Interface substitutions in a helical minibinder for a Winkia barstar-domain protein

The target was a barstar (barnase inhibitor) domain-containing protein from Winkia. Its binding site poses a mixed chemical problem: hydrophobic side chains (F34, V38, F41, I81) lie among acidic ones (E27, D35, E40, D43, E50, D82). A binder must cover the first without stranding the second. All complexes described here, and all rankings, were computed from predicted structures; nothing was measured, and real binding remains unknown.

Target sequence: MDIISRQFFPHLEGRVVENIWPYLTGEYQKIVNFDASVGEFWDAMGSALEGASVAGYRVPEELLKAVEEECDDLSYAPDSIDRWIATRFLDKIRAFDDVPASVS

The starting binder had 87 residues in three helices. Helix 1 crossed the middle of the site, with F20, K24 and Y27 near target F34 and D35. Helix 2 added V41, A44 and L48, and helix 3 placed R79 and R86 near target D82. This was the first baseline.

Starting binder: GDEEAIEILKRAERVAHEIFQALKADYREALRHTDDVAKEVAEAAEILEEVNEIVDEIYDVVLADPGVSEEMKAKFRRRQETRRRRQ

The two are predicted to dock like this:
Amino acid sequence: MDIISRQFFPHLEGRVVENIWPYLTGEYQKIVNFDASVGEFWDAMGSALEGASVAGYRVPEELLKAVEEECDDLSYAPDSIDRWIATRFLDKIRAFDDVPASVS
Amino acid sequence: GDEEAIEILKRAERVAHEIFQALKADYREALRHTDDVAKEVAEAAEILEEVNEIVDEIYDVVLADPGVSEEMKAKFRRRQETRRRRQ
């Protein structure tokens, strides 16, 4: 039932969703799969980021920066929906503590 | 002008996003009735296709507007193409 690593995801969205997936609740996993099943991969990434913010998971900084860089590469306006989808939870995620060193 | 085009496209995309969120809420409700899940996904896909066609038509109108600068048209065209590929 795990479809998050499917080759149909664009490269960035796939990396982000794959990284977050183990930390998502079953509900968020189903929402991410729904987004992907209707071809909304950017939103699938956004739903995964929302789920990470709910779970208290500190997504690696390199991925968060890559999300912001992709918004710039795609010329998303500062107040566009697509930038909002990608960025609205990043500050909250950055505020979480990293996984303890003994674990990772 | 450019500012009016930005506002029109922002509103169109906001509406499309709200429809998508409503369809996700329907999907969540369908999860309680597992025999409905495949039907809900198929219906959502059809609705989203129509909504995305409408947004795409609004982009076409903005791209044809002589009051919009060529610099902004280039950015809007690129975003229109990006939206098409995600769907």

1. The first variant carried R14L + K24Q + A45E + Q87R. In the baseline, R14 (helix 1) lay against target I81. K24 (helix 1) contacted target F34 and D35, with a salt bridge to D35 and a hydrogen bond to S47. A45 (helix 2) lightly touched target V38, and Q87, in the terminal loop, grazed G39 and E40. The variant ranked worse, and the baseline stood. Its pose was too uncertain for contacts to be read. Losing the positive charge opposite D35 may have contributed, but the four substitutions were not separated.

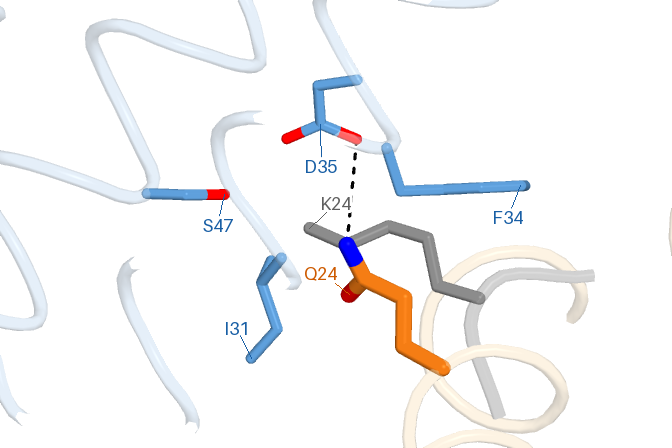
Close-up of K24Q, with the old side chain in gray, the new one in orange and target residues I31, F34, D35 and S47 in blue. Each close-up shows one of several predicted models, with close polar atoms joined by dashes; the text goes by what most predictions agree on, which may be fewer bonds.

2. The next variant combined K10F + L31W, both in helix 1. K10 formed a salt bridge with target D79, while L31 packed against target K30. Predicted affinity fell, and the baseline was kept. No reliable interface was predicted. Phenylalanine cannot replace lysine's charge beside D79, a possible reason, though L31W could equally have mattered.

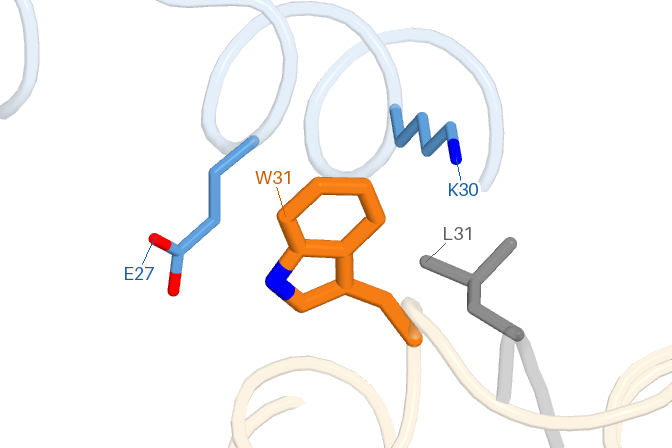
Close-up of L31W, with target residues E27 and K30.

3. This variant paired Y27I in helix 1 with A45Y in helix 2. Y27 packed on target F34, and A45 made slight contact with V38. The pair came out behind in the prediction, leaving the baseline unchanged. The pose could not be trusted in detail. One substitution removed an aromatic ring facing F34 and the other added much bulk near V38; either might have been responsible.

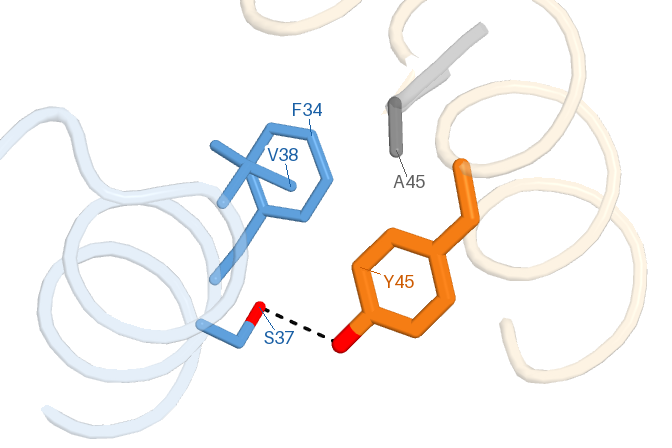
Close-up of A45Y, with target residues F34, S37 and V38.

4. Four substitutions were made together: K10L + L23S + R79L + Q87E. K10 (helix 1) and R79 (helix 3) formed salt bridges with target D79 and D82, respectively. L23 (helix 1) only brushed target F34, and Q87 (terminal loop) brushed G39 and E40. The variant underperformed in silico and was not carried forward. Its placement was unresolved. The likely cost was the loss of two positive charges facing acids, although the test did not isolate it.

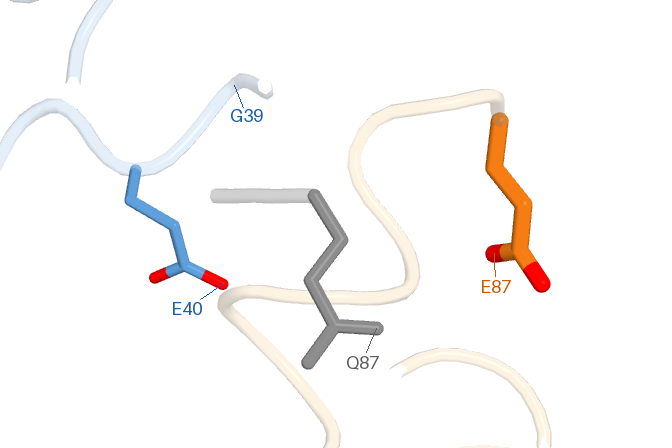
Close-up of Q87E, with the variant laid onto the earlier design's pose and target residues G39 and E40 shown.

5. E13K + F20M + R28H came together in helix 1, with T82V in helix 3. E13 sat unfavorably close to target D82, a like charge. F20 packed against target D35, E40 and D43, R28 against I31, and T82 just reached L74. By the score this variant was inferior, so the baseline remained. Again, no dependable contacts emerged. E13K should have eased the repulsion, so any benefit was evidently outweighed, perhaps by the loss of the F20 ring.

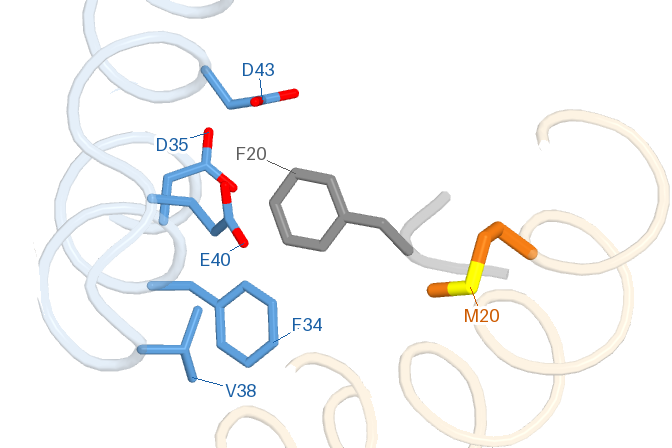
Close-up of F20M, with the variant laid onto the earlier design's pose and target residues F34, D35, V38, E40 and D43 shown.

6. This variant carried R28L (helix 1) + V41I (helix 2) + R79E + R86L (both helix 3). R28 packed on target I31 and V41 on F34. R79 and R86 both formed salt bridges with target D82, and R86 also packed on W42 and hydrogen-bonded to Y76. The outcome was a worse rank and no change of baseline. The predicted pose was not well determined. Removing both positive charges near D82, and adding a negative one, offers a plausible explanation.

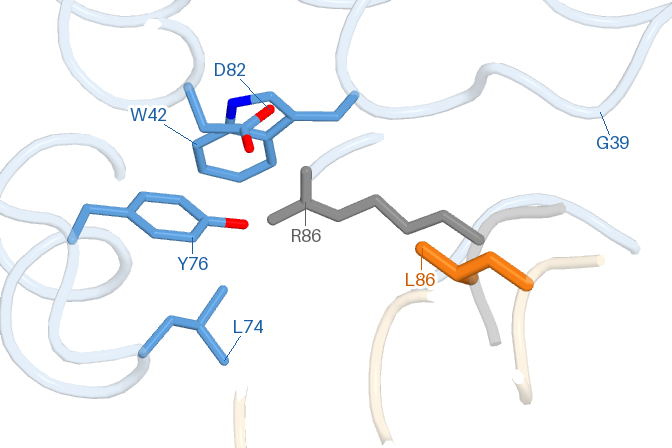
Close-up of R86L, with the variant laid onto the earlier design's pose and target residues G39, W42, L74, Y76 and D82 shown.

7. A smaller set, E57D + R79E, followed. E57 (helix 2) had no steady target contact, whereas R79 (helix 3) packed on target D82 and formed a salt bridge with it. Predicted affinity dropped, and the baseline was retained. The interface was once more unresolved. Because E57 lay away from the target, the charge reversal opposite D82 was the likelier cause, though not a proven one.

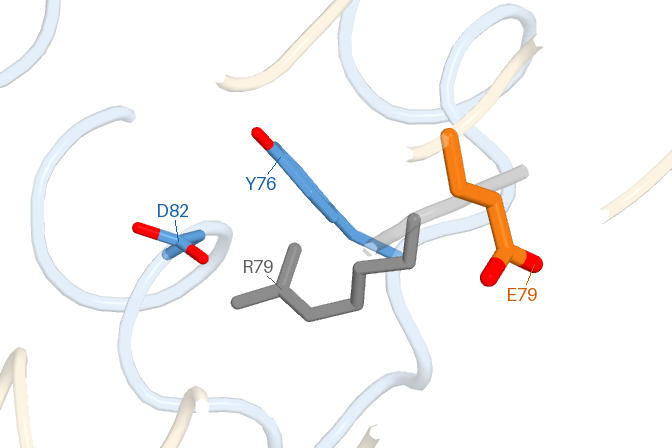
Close-up of R79E, with target residues Y76 and D82.

8. The variant K10F + A45G + L48M + R86M touched all three helices. K10 paired with target D79; A45 lightly met V38, on which L48 also packed; R86 packed on W42, hydrogen-bonded to Y76 and paired with D82. It ranked behind the baseline, which was kept. No trustworthy pose was obtained. The loss of positive charge at positions 10 and 86 may have weakened the predicted fit to this acidic surface.

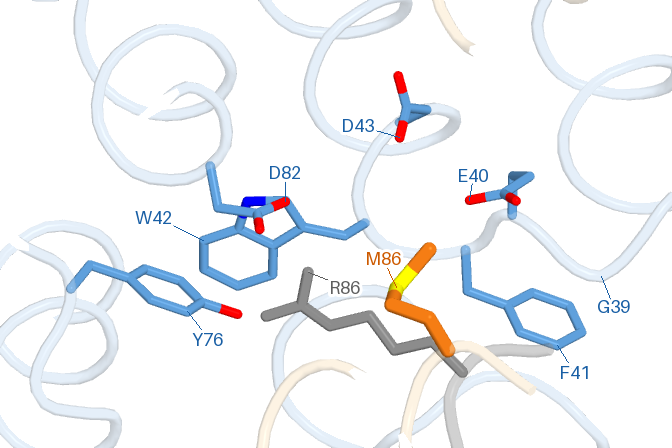
Close-up of R86M, with the variant laid onto the earlier design's pose and target residues G39, E40, F41, W42, D43, Y76 and D82 shown.

9. Y27F in helix 1 was combined with V41T in helix 2. Both original residues packed on target F34. This variant outperformed the baseline in silico by a wide margin and replaced it, so F27 and T41 were carried forward. Both new side chains still packed on F34. Elsewhere, L9 packed on target Y76, and the backbones of L9 and K10 hydrogen-bonded to Y76. F27 kept the aromatic ring without the polar hydroxyl, which may suit F34, but the contacts do not divide the credit.

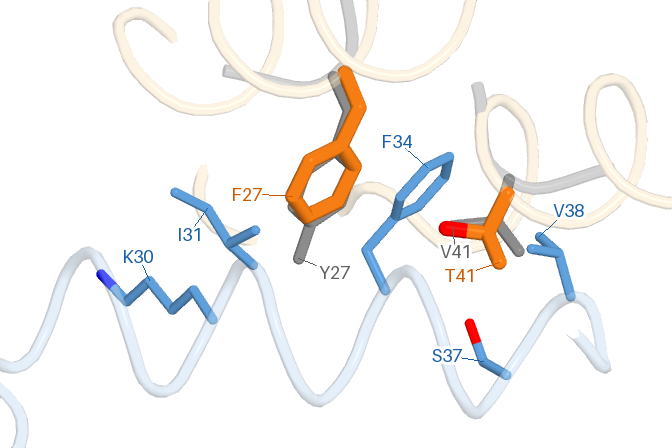
Close-up of Y27F and V41T, with target residues K30, I31, F34, S37 and V38.

10. Against the new baseline, T41V + A45V (helix 2) were joined by M72W + R86W (helix 3). T41 packed on target F34, A45 on V38 and M72 on Y76; R86 packed on W42 and now paired with E40. The variant ranked worse and was dropped. V41 and V45 kept their contacts, W72 moved to S75, and W86 packed on V38, G39 and F41. Contacts of I6 and L9 with Y76 disappeared. R86W gained hydrophobic contact but gave up the charge pairing with E40, a possible cost.

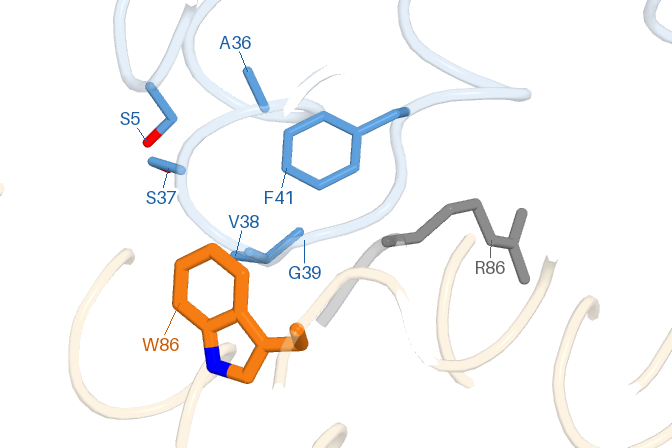
Close-up of R86W, with the old binder laid onto the new pose and target residues S5, A36, S37, V38, G39 and F41 shown.

11. F76M + R79K were both in helix 3. F76 packed on target Y76, and R79 packed on Y76 and D82 with a salt bridge to D82. The variant and the baseline were about level by the score, and the baseline was kept. M76 still packed on Y76; K79 retained the salt bridge and also reached L74, while F20 lost contact with V38. The near tie fits the conservative chemistry: one hydrophobic residue replaced another, and a positive charge was preserved.

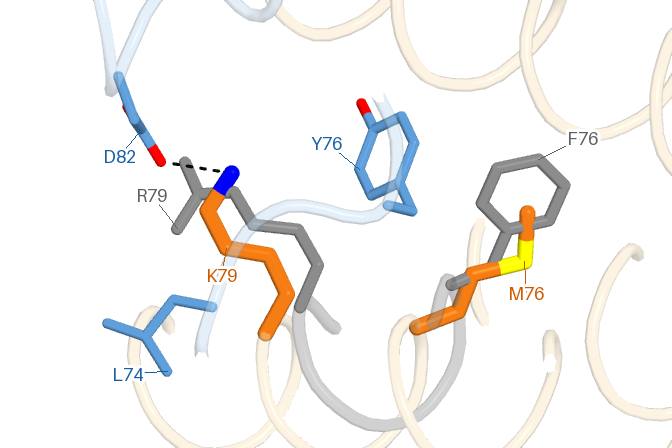
Close-up of F76M and R79K, with target residues L74, Y76 and D82.

12. Helix 1 alone was altered by K10E + H17N + F27E + L31P. K10 packed on target Y76 and D79, with a backbone hydrogen bond to Y76 and a salt bridge to D79. H17 packed on I81 and I85, F27 on F34, and L31 on K30. Predicted affinity fell sharply, and the baseline stayed. E10 now faced D79 as a like charge, N17 hydrogen-bonded to D43 but lost I85, E27 still packed on F34, and P31 had no steady contact. Added negative charge on an acidic site was probably part of the problem.

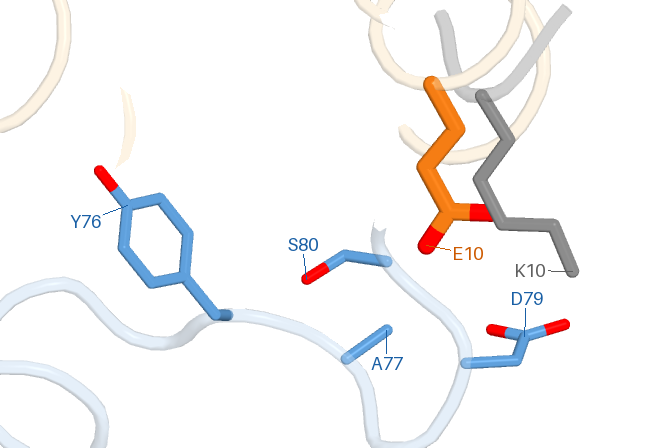
Close-up of K10E, with target residues Y76, A77, D79 and S80.

13. F20Y (helix 1) and A45V (helix 2) were tested with F76W + R78H (helix 3). F20 packed on target D35, V38, E40 and D43, A45 on V38, F76 on Y76 and R78 on D73. The variant came out behind in the prediction, so nothing was carried forward. Y20 hydrogen-bonded to D35 and kept most of its packing, and V45 stayed on V38, but W76 and H78 made no steady contact. R28 gained a salt bridge with E50. These mixed changes do not identify a cause.

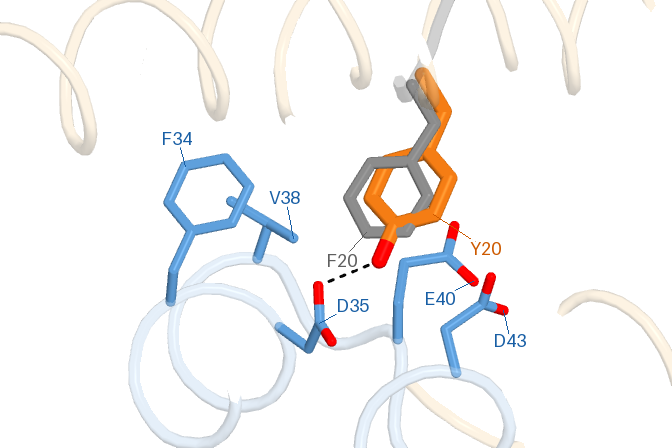
Close-up of F20Y, with target residues F34, D35, V38, E40 and D43.

14. E3A + Q21L (helix 1) were combined with R78K + R79K (helix 3). E3 had no steady target contact and Q21 barely reached D43. R78 packed on D73; R79 packed on Y76 and D82 and formed a salt bridge with D82. This variant ranked better and became the baseline, carrying all four substitutions forward. The pose shifted: K78 and K79 lost steady contact, and L21 only skimmed D43 and I81. H17 now packed on and hydrogen-bonded to D43, and K24 packed on D35. The gain may reflect this resettling of helix 1, but no single substitution explains it.

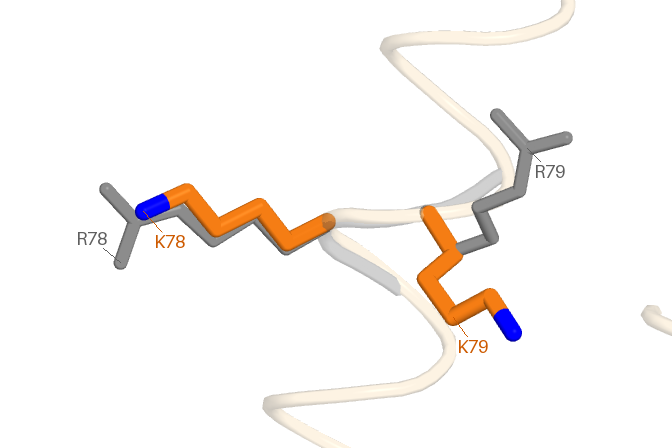
Close-up of R78K and R79K, with the old binder laid onto the new pose and no target residue close enough to be drawn.

15. F20I + L21Q changed neighboring helix 1 positions, the latter restoring an earlier residue. F20 packed on target F34, D35, V38, E40 and D43, while L21 scarcely touched D43 and I81. The variant was far inferior by the score, and the baseline held. I20 kept only E40, and H17 lost D43, despite a new salt bridge between R86 and target E13. Isoleucine lacks the aromatic ring that had covered this patch, the probable main loss.

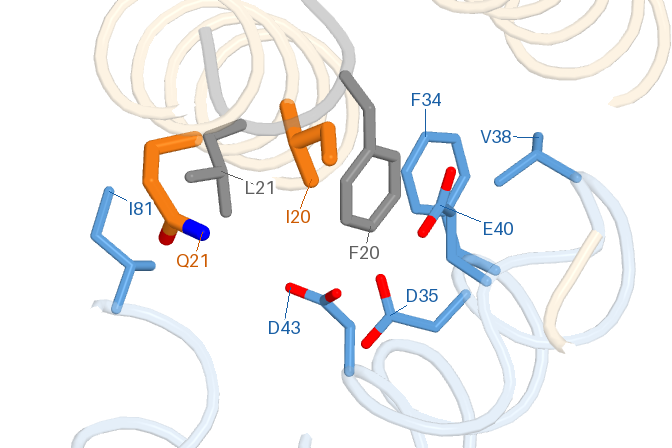
Close-up of F20I and L21Q, with target residues F34, D35, V38, E40, D43 and I81.

16. F20H + L31H placed two histidines in helix 1. F20 had the same broad packing as before, and L31 packed on target E27, K30 and I31. The result was a much worse rank, with no change of baseline. H20 hydrogen-bonded to D35 and D43 but no longer packed on F34 or V38; H31 kept only K30. The new polar contacts apparently did not repay the lost hydrophobic ones.

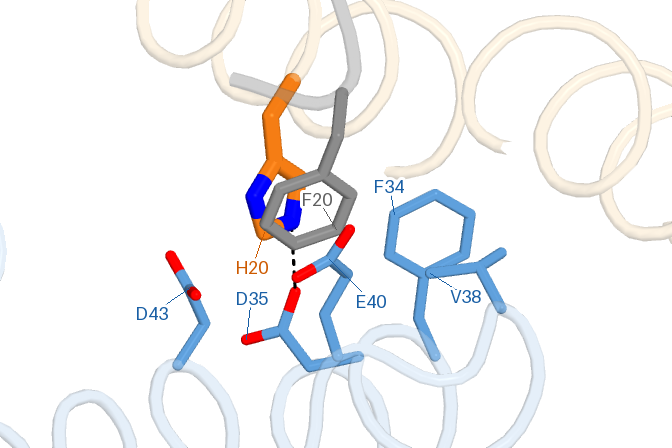
Close-up of F20H, with target residues F34, D35, V38, E40 and D43.

17. This variant joined F20Y + R32A (helix 1), L48S (helix 2) and R86E (helix 3). F20 packed across F34, D35, V38, E40 and D43; R32 had no steady contact; L48 packed on V38 and R86 on F41. It fell far behind in the prediction, and the baseline was retained. Y20 kept most of its packing and hydrogen-bonded to D35, but S48 merely grazed E40 and E86 touched nothing steadily. The loss therefore seems likelier to stem from positions 48 and 86, though F20Y was not cleared.

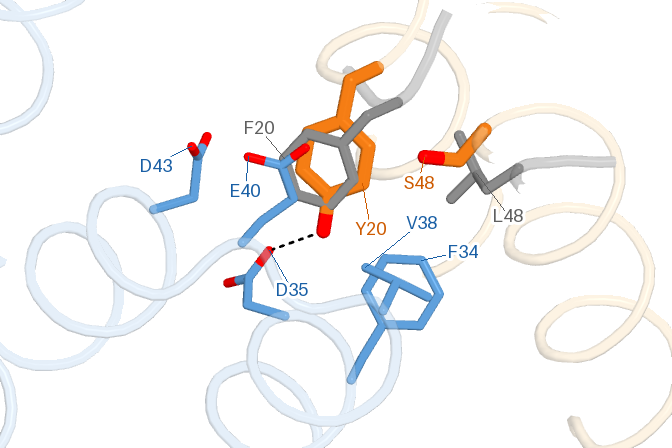
Close-up of F20Y and L48S, with target residues F34, D35, V38, E40 and D43.

The best-ranked design overall was the variant from paragraph 14, predicted to be far better than the starting binder. It differed from the start by E3A, Q21L, Y27F, V41T, R78K and R79K.

Final binder: GDAEAIEILKRAERVAHEIFLALKADFREALRHTDDVAKETAEAAEILEEVNEIVDEIYDVVLADPGVSEEMKAKFRKKQETRRRRQ

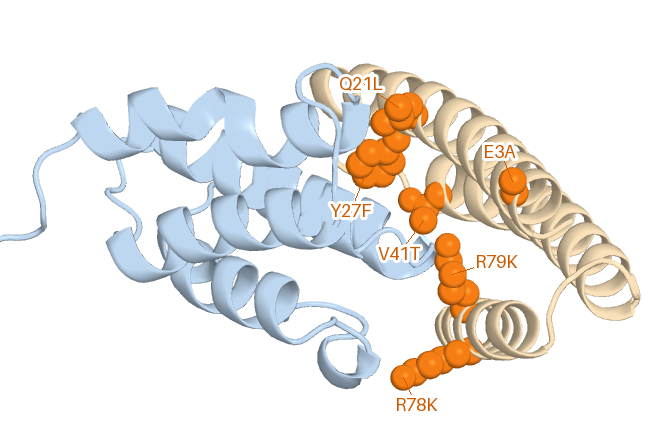
The whole final complex, with the target in pale blue, the binder in pale orange and the side chains that differ from the start as orange spheres.

Taken together, the predictions favored a hydrophobic helix 1 core flanked by positive charge. Position 20 appeared to want phenylalanine: M, Y, I and H all occurred in lower-ranked variants, always alongside other substitutions. Position 27 favored an aromatic residue on target F34, with F in the best design and I and E in weaker ones. Leucine was favored at 31 and 48, near target I31 and V38; no replacement tried there ranked better. Lysine at 24 suited D35, although only K24Q tested it.

At position 41, threonine accompanied a large gain, while V and I appeared in weaker combinations. Small alanine at 45 was never improved upon by E, Y, G or V. In helix 3, arginine at 86 was favored over L, M, W and E. Position 79 tolerated lysine but not, apparently, leucine or glutamate. The predictions thus advise against adding negative charge near the target's acids, or trading the central hydrophobic contacts for polar ones. Most of these lessons rest on combined substitutions and remain provisional.